# Fitting a minibinder to the strands and loops of a DUF4397 domain

Exposed β-strands pose a double chemical problem: a partner has to line up with their backbone hydrogen-bonding groups while accommodating the greasy and polar side chains around them. Here that surface belonged to a DUF4397 domain-containing protein from Bacteroidota, and the partner was a 93-residue minibinder. All structures and outcomes below were computed from predictions of the interface, not measured.

Target sequence, possibly one domain of the protein: MGKIAIAAIRGGVESIIVNLPGTVKPGTYDISIEKSYDYSLMYIKNATEKGVFNADSGTIVILSHDTTKKTISGTFSASFKSFLTTEKHEVNKGAFTISY

Starting binder: VGQVAAFARWFEDPGNPNIVIRFPLDGPPRDVGTTPKRAEKLVRRLIKKAKKSKKRRELLINVFNFAFALLVFFPDDEGLRDLLRKLESLLRQ

Computed backbone of the complex, before any changes:
């Protein structure tokens, strides 16, 4: 099992993407660019170079993960930045409870 | 690396930047404001920019995550899958 991606979409492209290892266990995971291969958050404002933001700080908390029932729940917070602009975005209280 | 587990609807609490992700969708939305060809071109451009940066590895990770997110919208696109494999290879070095 590889990675889990939860794509939370509003409208056409605007979205928050939560990427996690497929074997992720309950716990608290700090977000940084250096660790983004395993745990990452992304905000997509639009499908342009300037509309893509990556979390460079924040936290993902996994509250539960049942790999048999394929259900996962957790919370997150993050600051999102782009290396192409000075525009910033924040999520203070993100939450998910979903089946995959 | 190309697996998308879930699509969901984004909810916000009024007057607060809270995001709640609860209700799965049946699959990717069809009208996402771009095309597979445009998405591939954008990813290739971002790879080129990242390779020229002092923060090359950090930016390549960002581009990988973006390309993976685009594959969520275009799950059958071979070009994006090839780009993800290329990015994965670059990051393993």
């Amino acid at each position: 099992m590889g990675k889990i991606a939860i794509a939370a979409i509003r409208g056409g492209v605007e979205s928050i993407i939560v990427n996690l290892p497929g074997t992720v266990k309950p716990g608290t995971y700090d977000i940084s660019i250096e660790k983004s291969y395993d745990y990452s958050l992304m905000y997509i404002k639009n499908a342009t170079e300037k509309g893509v933001f990556n979390a460079d700080s924040g936290t993902i908390v996994i509250l539960s993960h049942d790999t048999t029932k394929k259900t996962i729940s957790g919370t997150f917070s993050a600051s999102f930045k782009s290396f192409l602009t000075t525009e910033k975005h924040e999520v203070n209280k993100g939450a998910f409870t979903i089946s995959y | 690396v190309g697996q998308v587990a879930a699509f969901a609807r984004w909810f916000e609490d009024p007057g607060n930047p809270n995001i709640v992700i609860r209700f799965p969708l049946d699959g990717p939305p069809r009208d996402v404001g771009t095309t597979p060809k445009r998405a591939e071109k954008l990813v290739r451009r971002l790879i080129k920019k990242a390779k020229k940066s002092k923060k090359r590895r950090e930016l390549l990770i960002n581009v990988f995550n973006f390309a993976f997110a685009l594959l969520v919208f275009f799950p059958d696109d071979e070009g994006l899958r090839d780009l993800l494999r290329k990015l994965e290879s670059l990051l393993r070095q």

Each mutant was made from the best design so far and compared with it. Target residues are always labelled as such; all others are the binder's.

## The helices and the first strand

R45P/N65L scored below the starting design. R45 in helix 1 had formed a salt bridge with target E49, and N65 in helix 2 had rested on target M42. The mutant could not be placed reliably. Proline removes the charge and tends to disrupt helices, but either mutation could have been responsible.

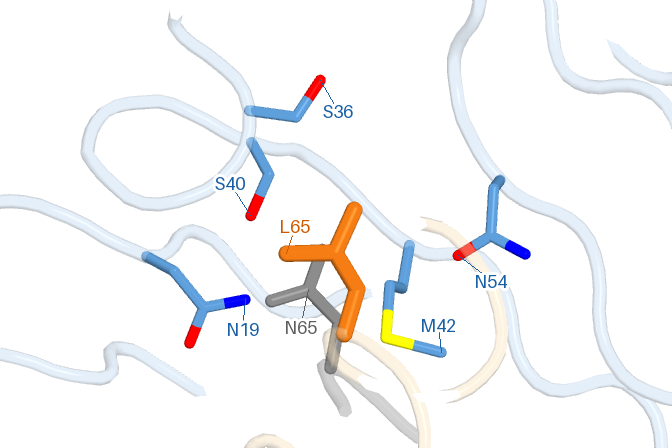
N65L near target S36, M42 and N54, with the old side chain gray, the new one orange and target residues blue. Only one of the repeated predictions is pictured each time, with dashes for its possible hydrogen bonds; the text counts only contacts that most of the models share.

A8L/E58K was predicted to bind worse. The backbone of A8 in strand 1 had paired with target A7 and I9, while E58 in helix 2 lay against target I33, near the like charge of target E34. Reversing that charge might seem helpful, but the double mutant had no dependable binding geometry.

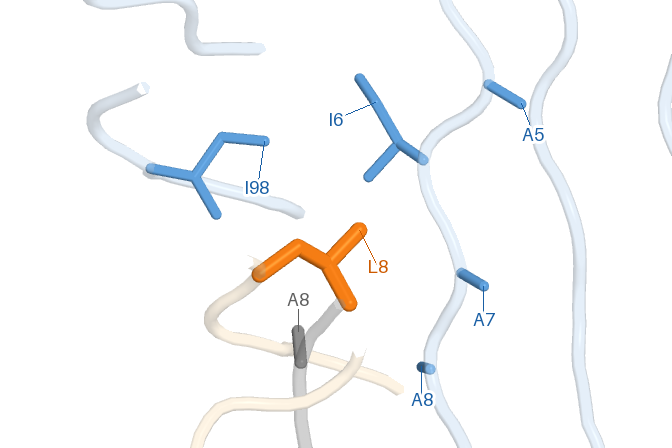
A8L beside target A7, A8 and I98.

L59A/F68R brought a predicted gain and was carried forward. In helix 2, A59 gave up leucine's contact with target F83, which N62 now touched. F68 had lain against target A5 and N19, whereas R68 hydrogen-bonded to target S40 and the backbone of target S36. Arginine plausibly suited these polar groups, although its effect was not isolated.

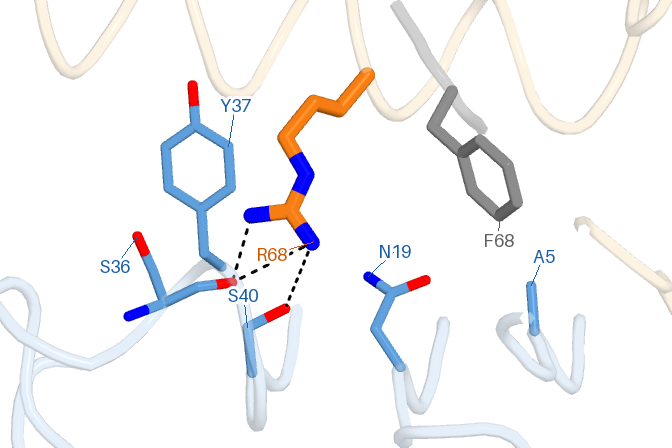
F68R among target A5, N19, S36, Y37 and S40.

With Q3T/W10L, predicted binding was weaker. W10 in strand 1 had nestled among target A8, I9, R10, E14, S15, I16 and Y43, with a backbone hydrogen bond to target I9. The binder shifted, L10 met target K3 instead, and backbone pairing with target K3 and A5 was lost. T3 also lost glutamine's faint contacts.

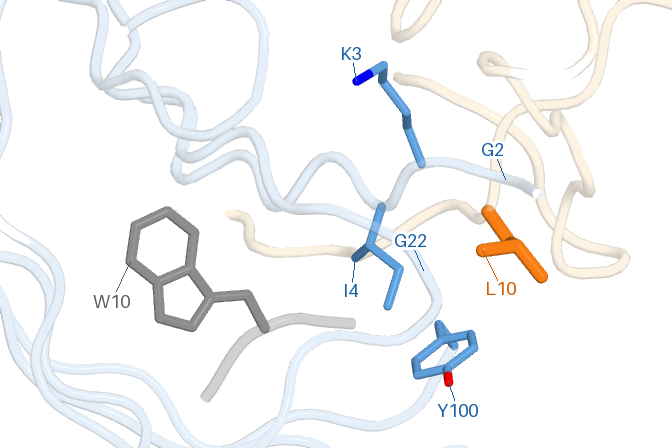
W10L near target K3, I4 and Y100, with the old binder laid onto the new pose.

A8L alone was less likely to bind, by the model. L8 lost alanine's backbone bonds to target A7 and I9 and only grazed target I98. Neighbouring A6 and F7 lost packing too, though A69 gained contact with target I17. A larger side chain seemed to interfere with close strand pairing.

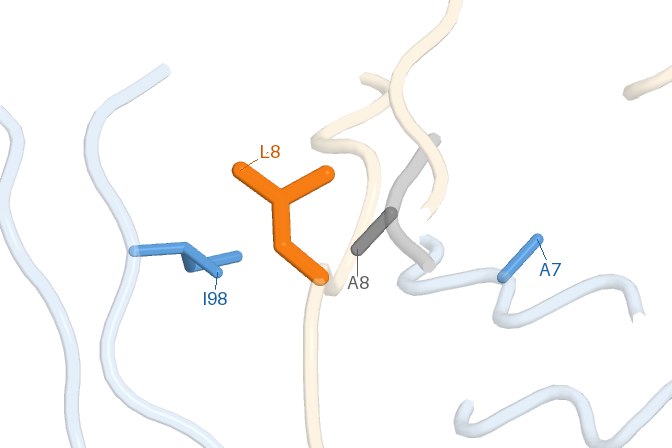
A8L with target A7 and I98.

## The two strands

W10L/V20Q scored far below the best design so far. It replaced the broadly packed tryptophan along with a strand 2 valine that had only brushed target A95. No trustworthy complex emerged, but the old contacts made the loss of W10 the likelier cause.

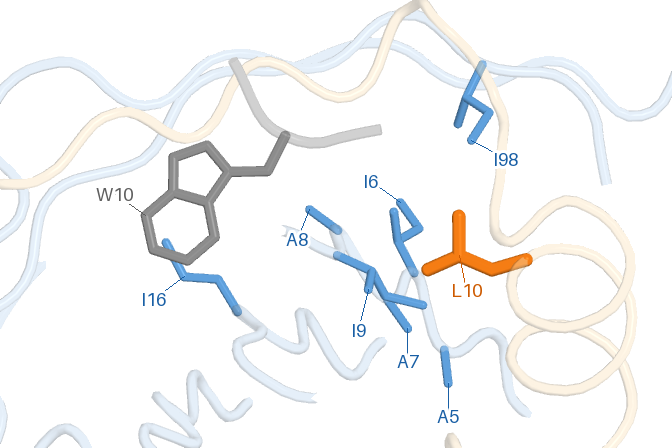
W10L near target A8, I9 and I16, with the mutant laid onto the earlier design's pose.

W10L/I21L produced a large predicted loss. I21 in strand 2 had fitted against target A8, F76 and F96, its backbone pairing with target A95 and T97. Leucine is similarly greasy but favours strands less. With placement uncertain and W10 also changed, its own cost remained unknown.

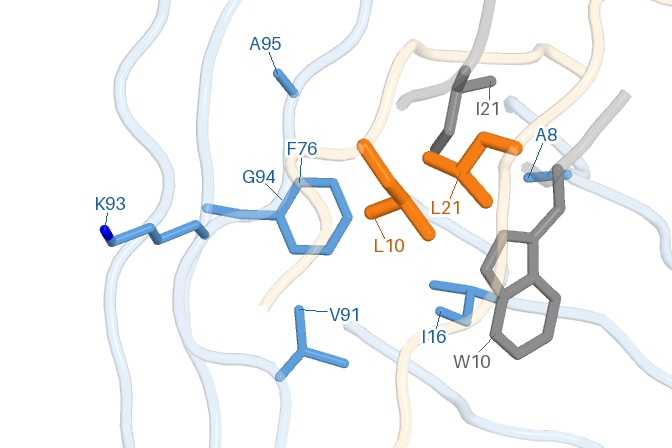
W10L/I21L near target A8, I16, F76 and A95, with the mutant laid onto the earlier design's pose.

W10Q by itself was predicted to bind far worse, and the model found no convincing arrangement for it. This mutant isolated position 10. A flexible, polar glutamine probably could not replace the broad ring that had spanned the target surface around I9, I16 and Y43.

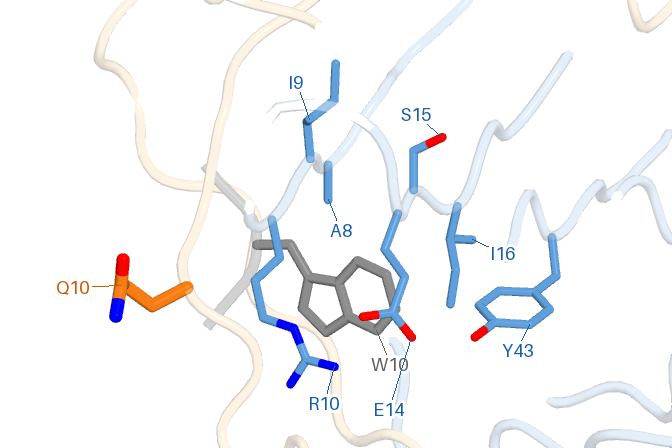
W10Q among target I9, R10, E14, I16 and Y43.

## Helical contacts and nearby strand and loop positions

R9V/F64M weakened predicted binding. V9 lost arginine's light touch on target I9, while M64 in helix 2 kept phenylalanine's contact with target Y37. The binder moved, however, and W10 lost its backbone bond to target I9 and its packing against target A8. The cost may therefore have arisen beyond the mutated residues.

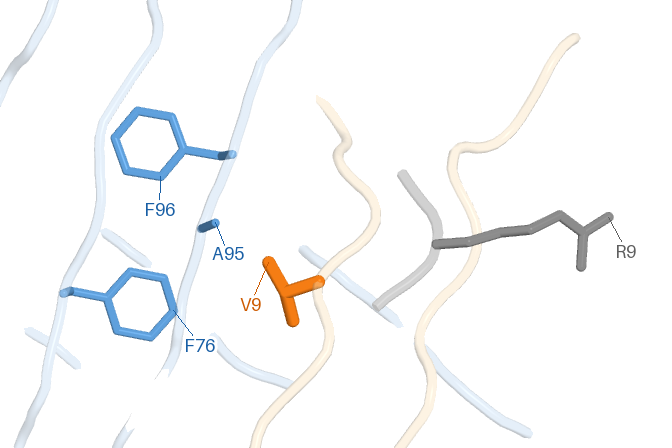
R9V near target F76, A95 and F96, with the old binder laid onto the new pose.

By the model, L25F/K49N was far less likely to bind. Loop residue L25 had skimmed target I9, and K49 in helix 1 had formed a salt bridge with target E49. Added bulk or lost charge could have mattered, but there was no reliable structure to distinguish them.

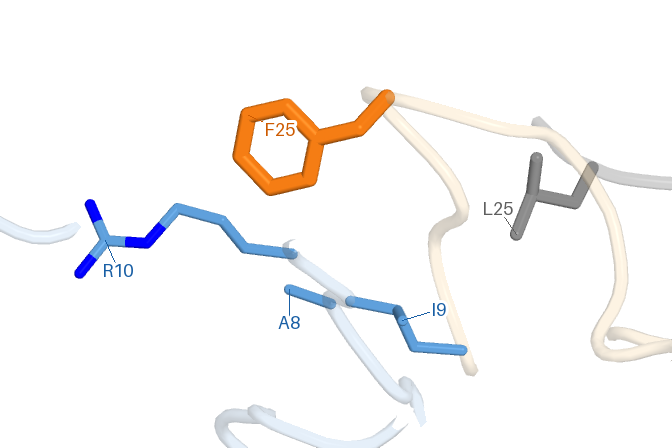
L25F beside target A8, I9 and R10, with the mutant laid onto the earlier design's pose.

For R9N/F73H, predicted binding was much weaker. R9 had made little contact, whereas F73 in helix 2 had leaned on target I17. The more polar histidine may have suited that hydrocarbon poorly, though the binder's position was unresolved and R9N could have contributed.

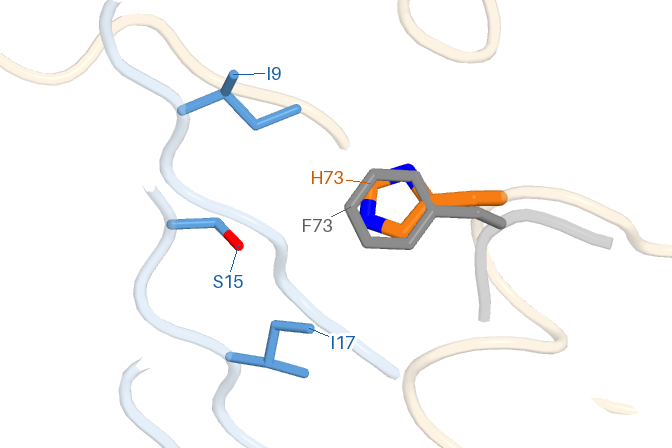
F73H near target I9, S15 and I17.

G33L/R68M scored far below the best design so far and could not be positioned with confidence. Methionine cannot reproduce arginine's side-chain hydrogen bonds to target S36 and S40. G33 had scarcely reached target A47, but glycine permits loop shapes that leucine resists, so both mutations were suspect.

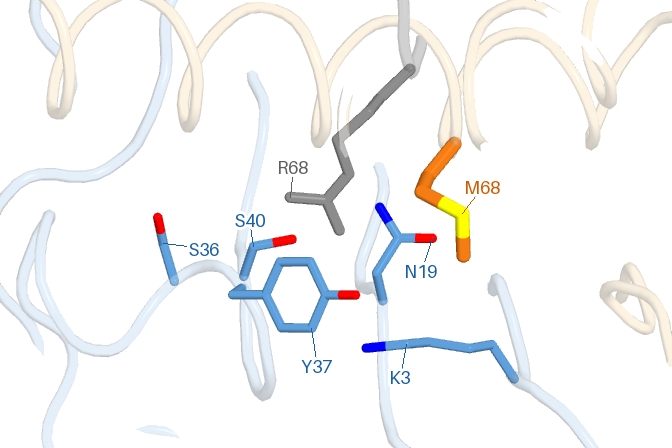
R68M among target N19, S36, Y37 and S40.

L46S left predicted binding about unchanged and was not kept. In helix 1, packing against target E49 became a hydrogen bond to it. Elsewhere K55 gained contact with target F83 and I21 lost its backbone bond to target T97, suggesting a roughly even trade.

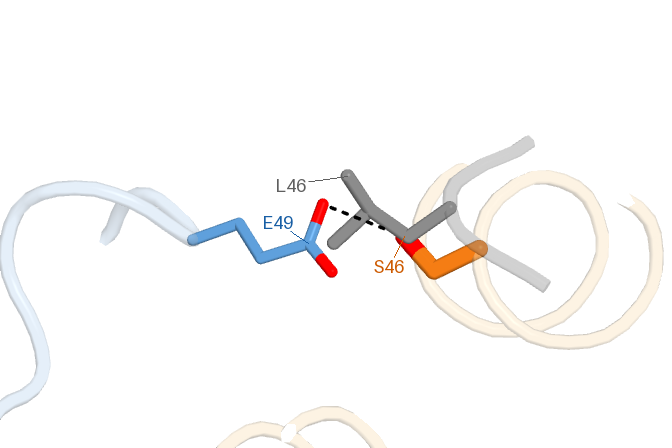
L46S beside target E49.

V32L was predicted to bind better and joined L59A/F68R. Valine had only grazed target V13 and A47, while L32 formed a backbone hydrogen bond with target V13. Since the bond involved main-chain atoms, leucine presumably helped by repositioning the loop. The gain came despite N65 losing contact with target M42 and E88 losing its hydrogen bond to target Y37.

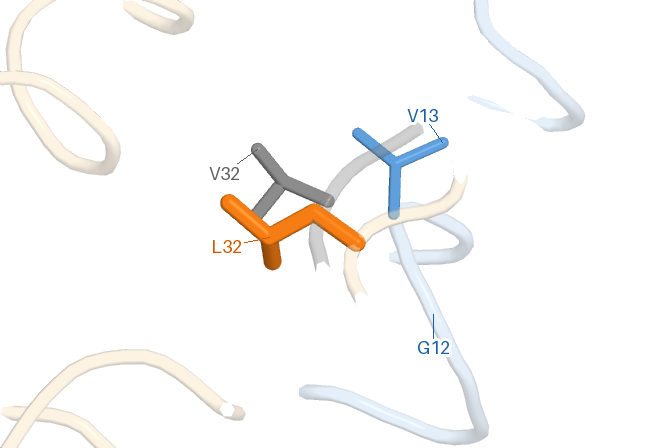
V32L beside target G12 and V13.

F64R strengthened predicted binding and was retained. R64 still lay against target Y37, as phenylalanine had, and added a hydrogen bond to target S36. Arginine apparently served both needs, offering a long side chain for the aromatic ring and a polar tip for the serine.

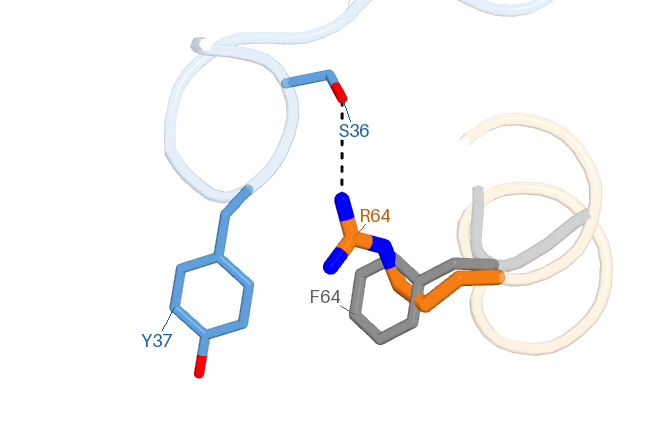
F64R with target S36 and Y37.

## The rim and the core

G2T scored about level with the best design so far and was set aside. Both residues paired through their backbone with target K3, an interaction that needs no particular side chain. A new contact between V1 and target K3 brought no evident benefit.

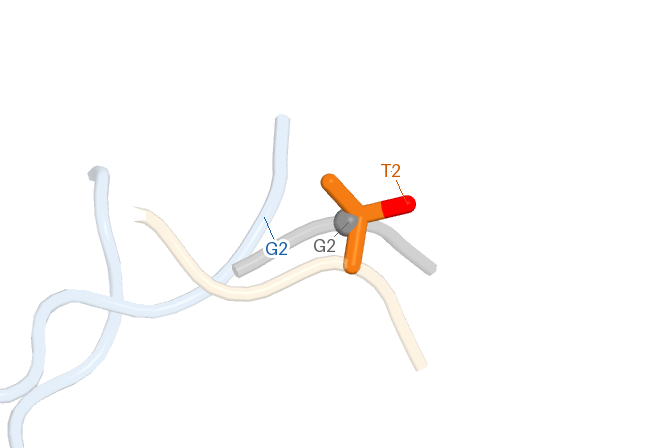
Binder G2T beside target G2.

L42I/E58T made little difference to predicted binding and was not adopted. I42 in helix 1 kept contact with target T48 and E49 but lost target A47, and T58 still touched target I33. Nearby, R45 gained packing against target E49 as K49 lost it, and L46 reached target L84. The contacts seemed mostly redistributed.

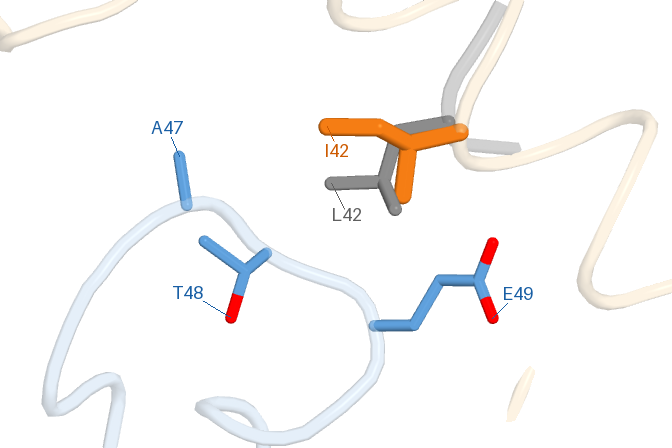
L42I near target A47, T48 and E49.

F23N/R30P was more likely to bind, by the model, and was carried forward. F23 had hardly touched target I98; N23 packed against it and hydrogen-bonded to the backbone of target S99. P30 settled against target I9, where arginine had made no steady contact. I21 also gained target I98, while F7 lost target I9. Either loop mutation, or both, could explain the gain.

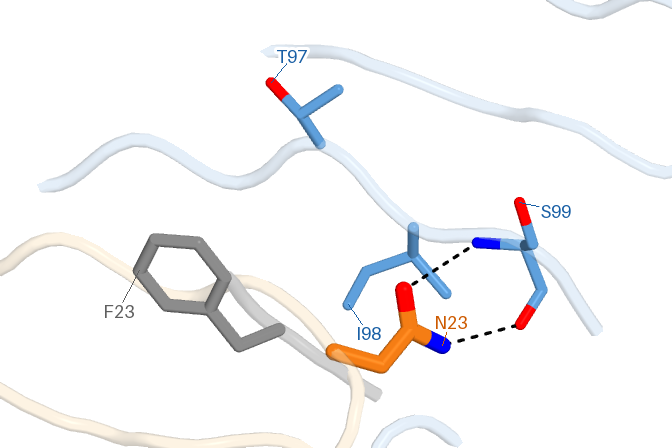
F23N beside target T97, I98 and S99.

W10M/F66Y gave a predicted loss. Y66 in helix 2 preserved phenylalanine's packing against target M42, I44 and V52. The binder shifted, however, and M10 lay away from the tryptophan's site, near target K3, I4 and Y100. Backbone bonds to target K3 disappeared as others formed with target A7 and G12. This fitted an anchoring role for W10 without clearing F66Y.

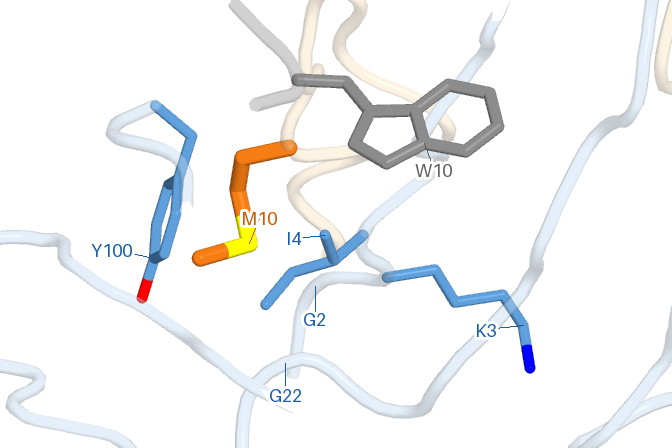
W10M near target K3, I4, G22 and Y100, with the old binder laid onto the new pose.

## The whole interface

The best design overall combined F23N/R30P/V32L/L59A/F64R/F68R. It scored far above the start, and its interface was confidently predicted.

Final binder: VGQVAAFARWFEDPGNPNIVIRNPLDGPPPDLGTTPKRAEKLVRRLIKKAKKSKKRREALINVRNFARALLVFFPDDEGLRDLLRKLESLLRQ

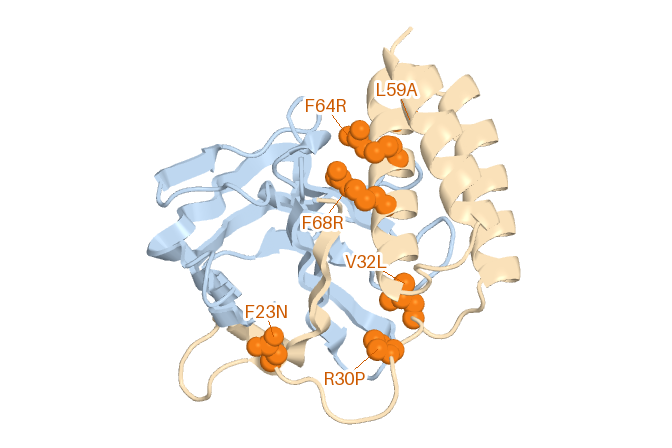
The final complex, with the target pale blue, the binder pale orange and side chains that differ from the start as orange spheres.

The predictions favoured backbone pairing on two fronts: binder positions 2 to 10 along target K3 to I9, and I19 and I21 along target K93 to T97. Position 8 did better with small alanine than with leucine, and position 10 called for tryptophan's broad ring. Every mutant that replaced W10 scored lower.

On helix 2, they favoured arginines at 64 and 68, facing target S36, Y37 and S40, while F66 and F73 remained on hydrophobic patches. R45 and K49 kept their salt bridges to target E49. In the loops, the preferred residues were leucine at 32, which lay against target I44 in the final complex, and the pair of hydrogen-bonding N23 and compact P30. Positions 2, 42, 46 and 58 tolerated some change.

The clearest things to avoid, by these predictions, were added bulk at position 8 and removal of the tryptophan at 10. Evidence from double mutants also argued, less directly, against replacing R9, R45, K49, R68 or F73.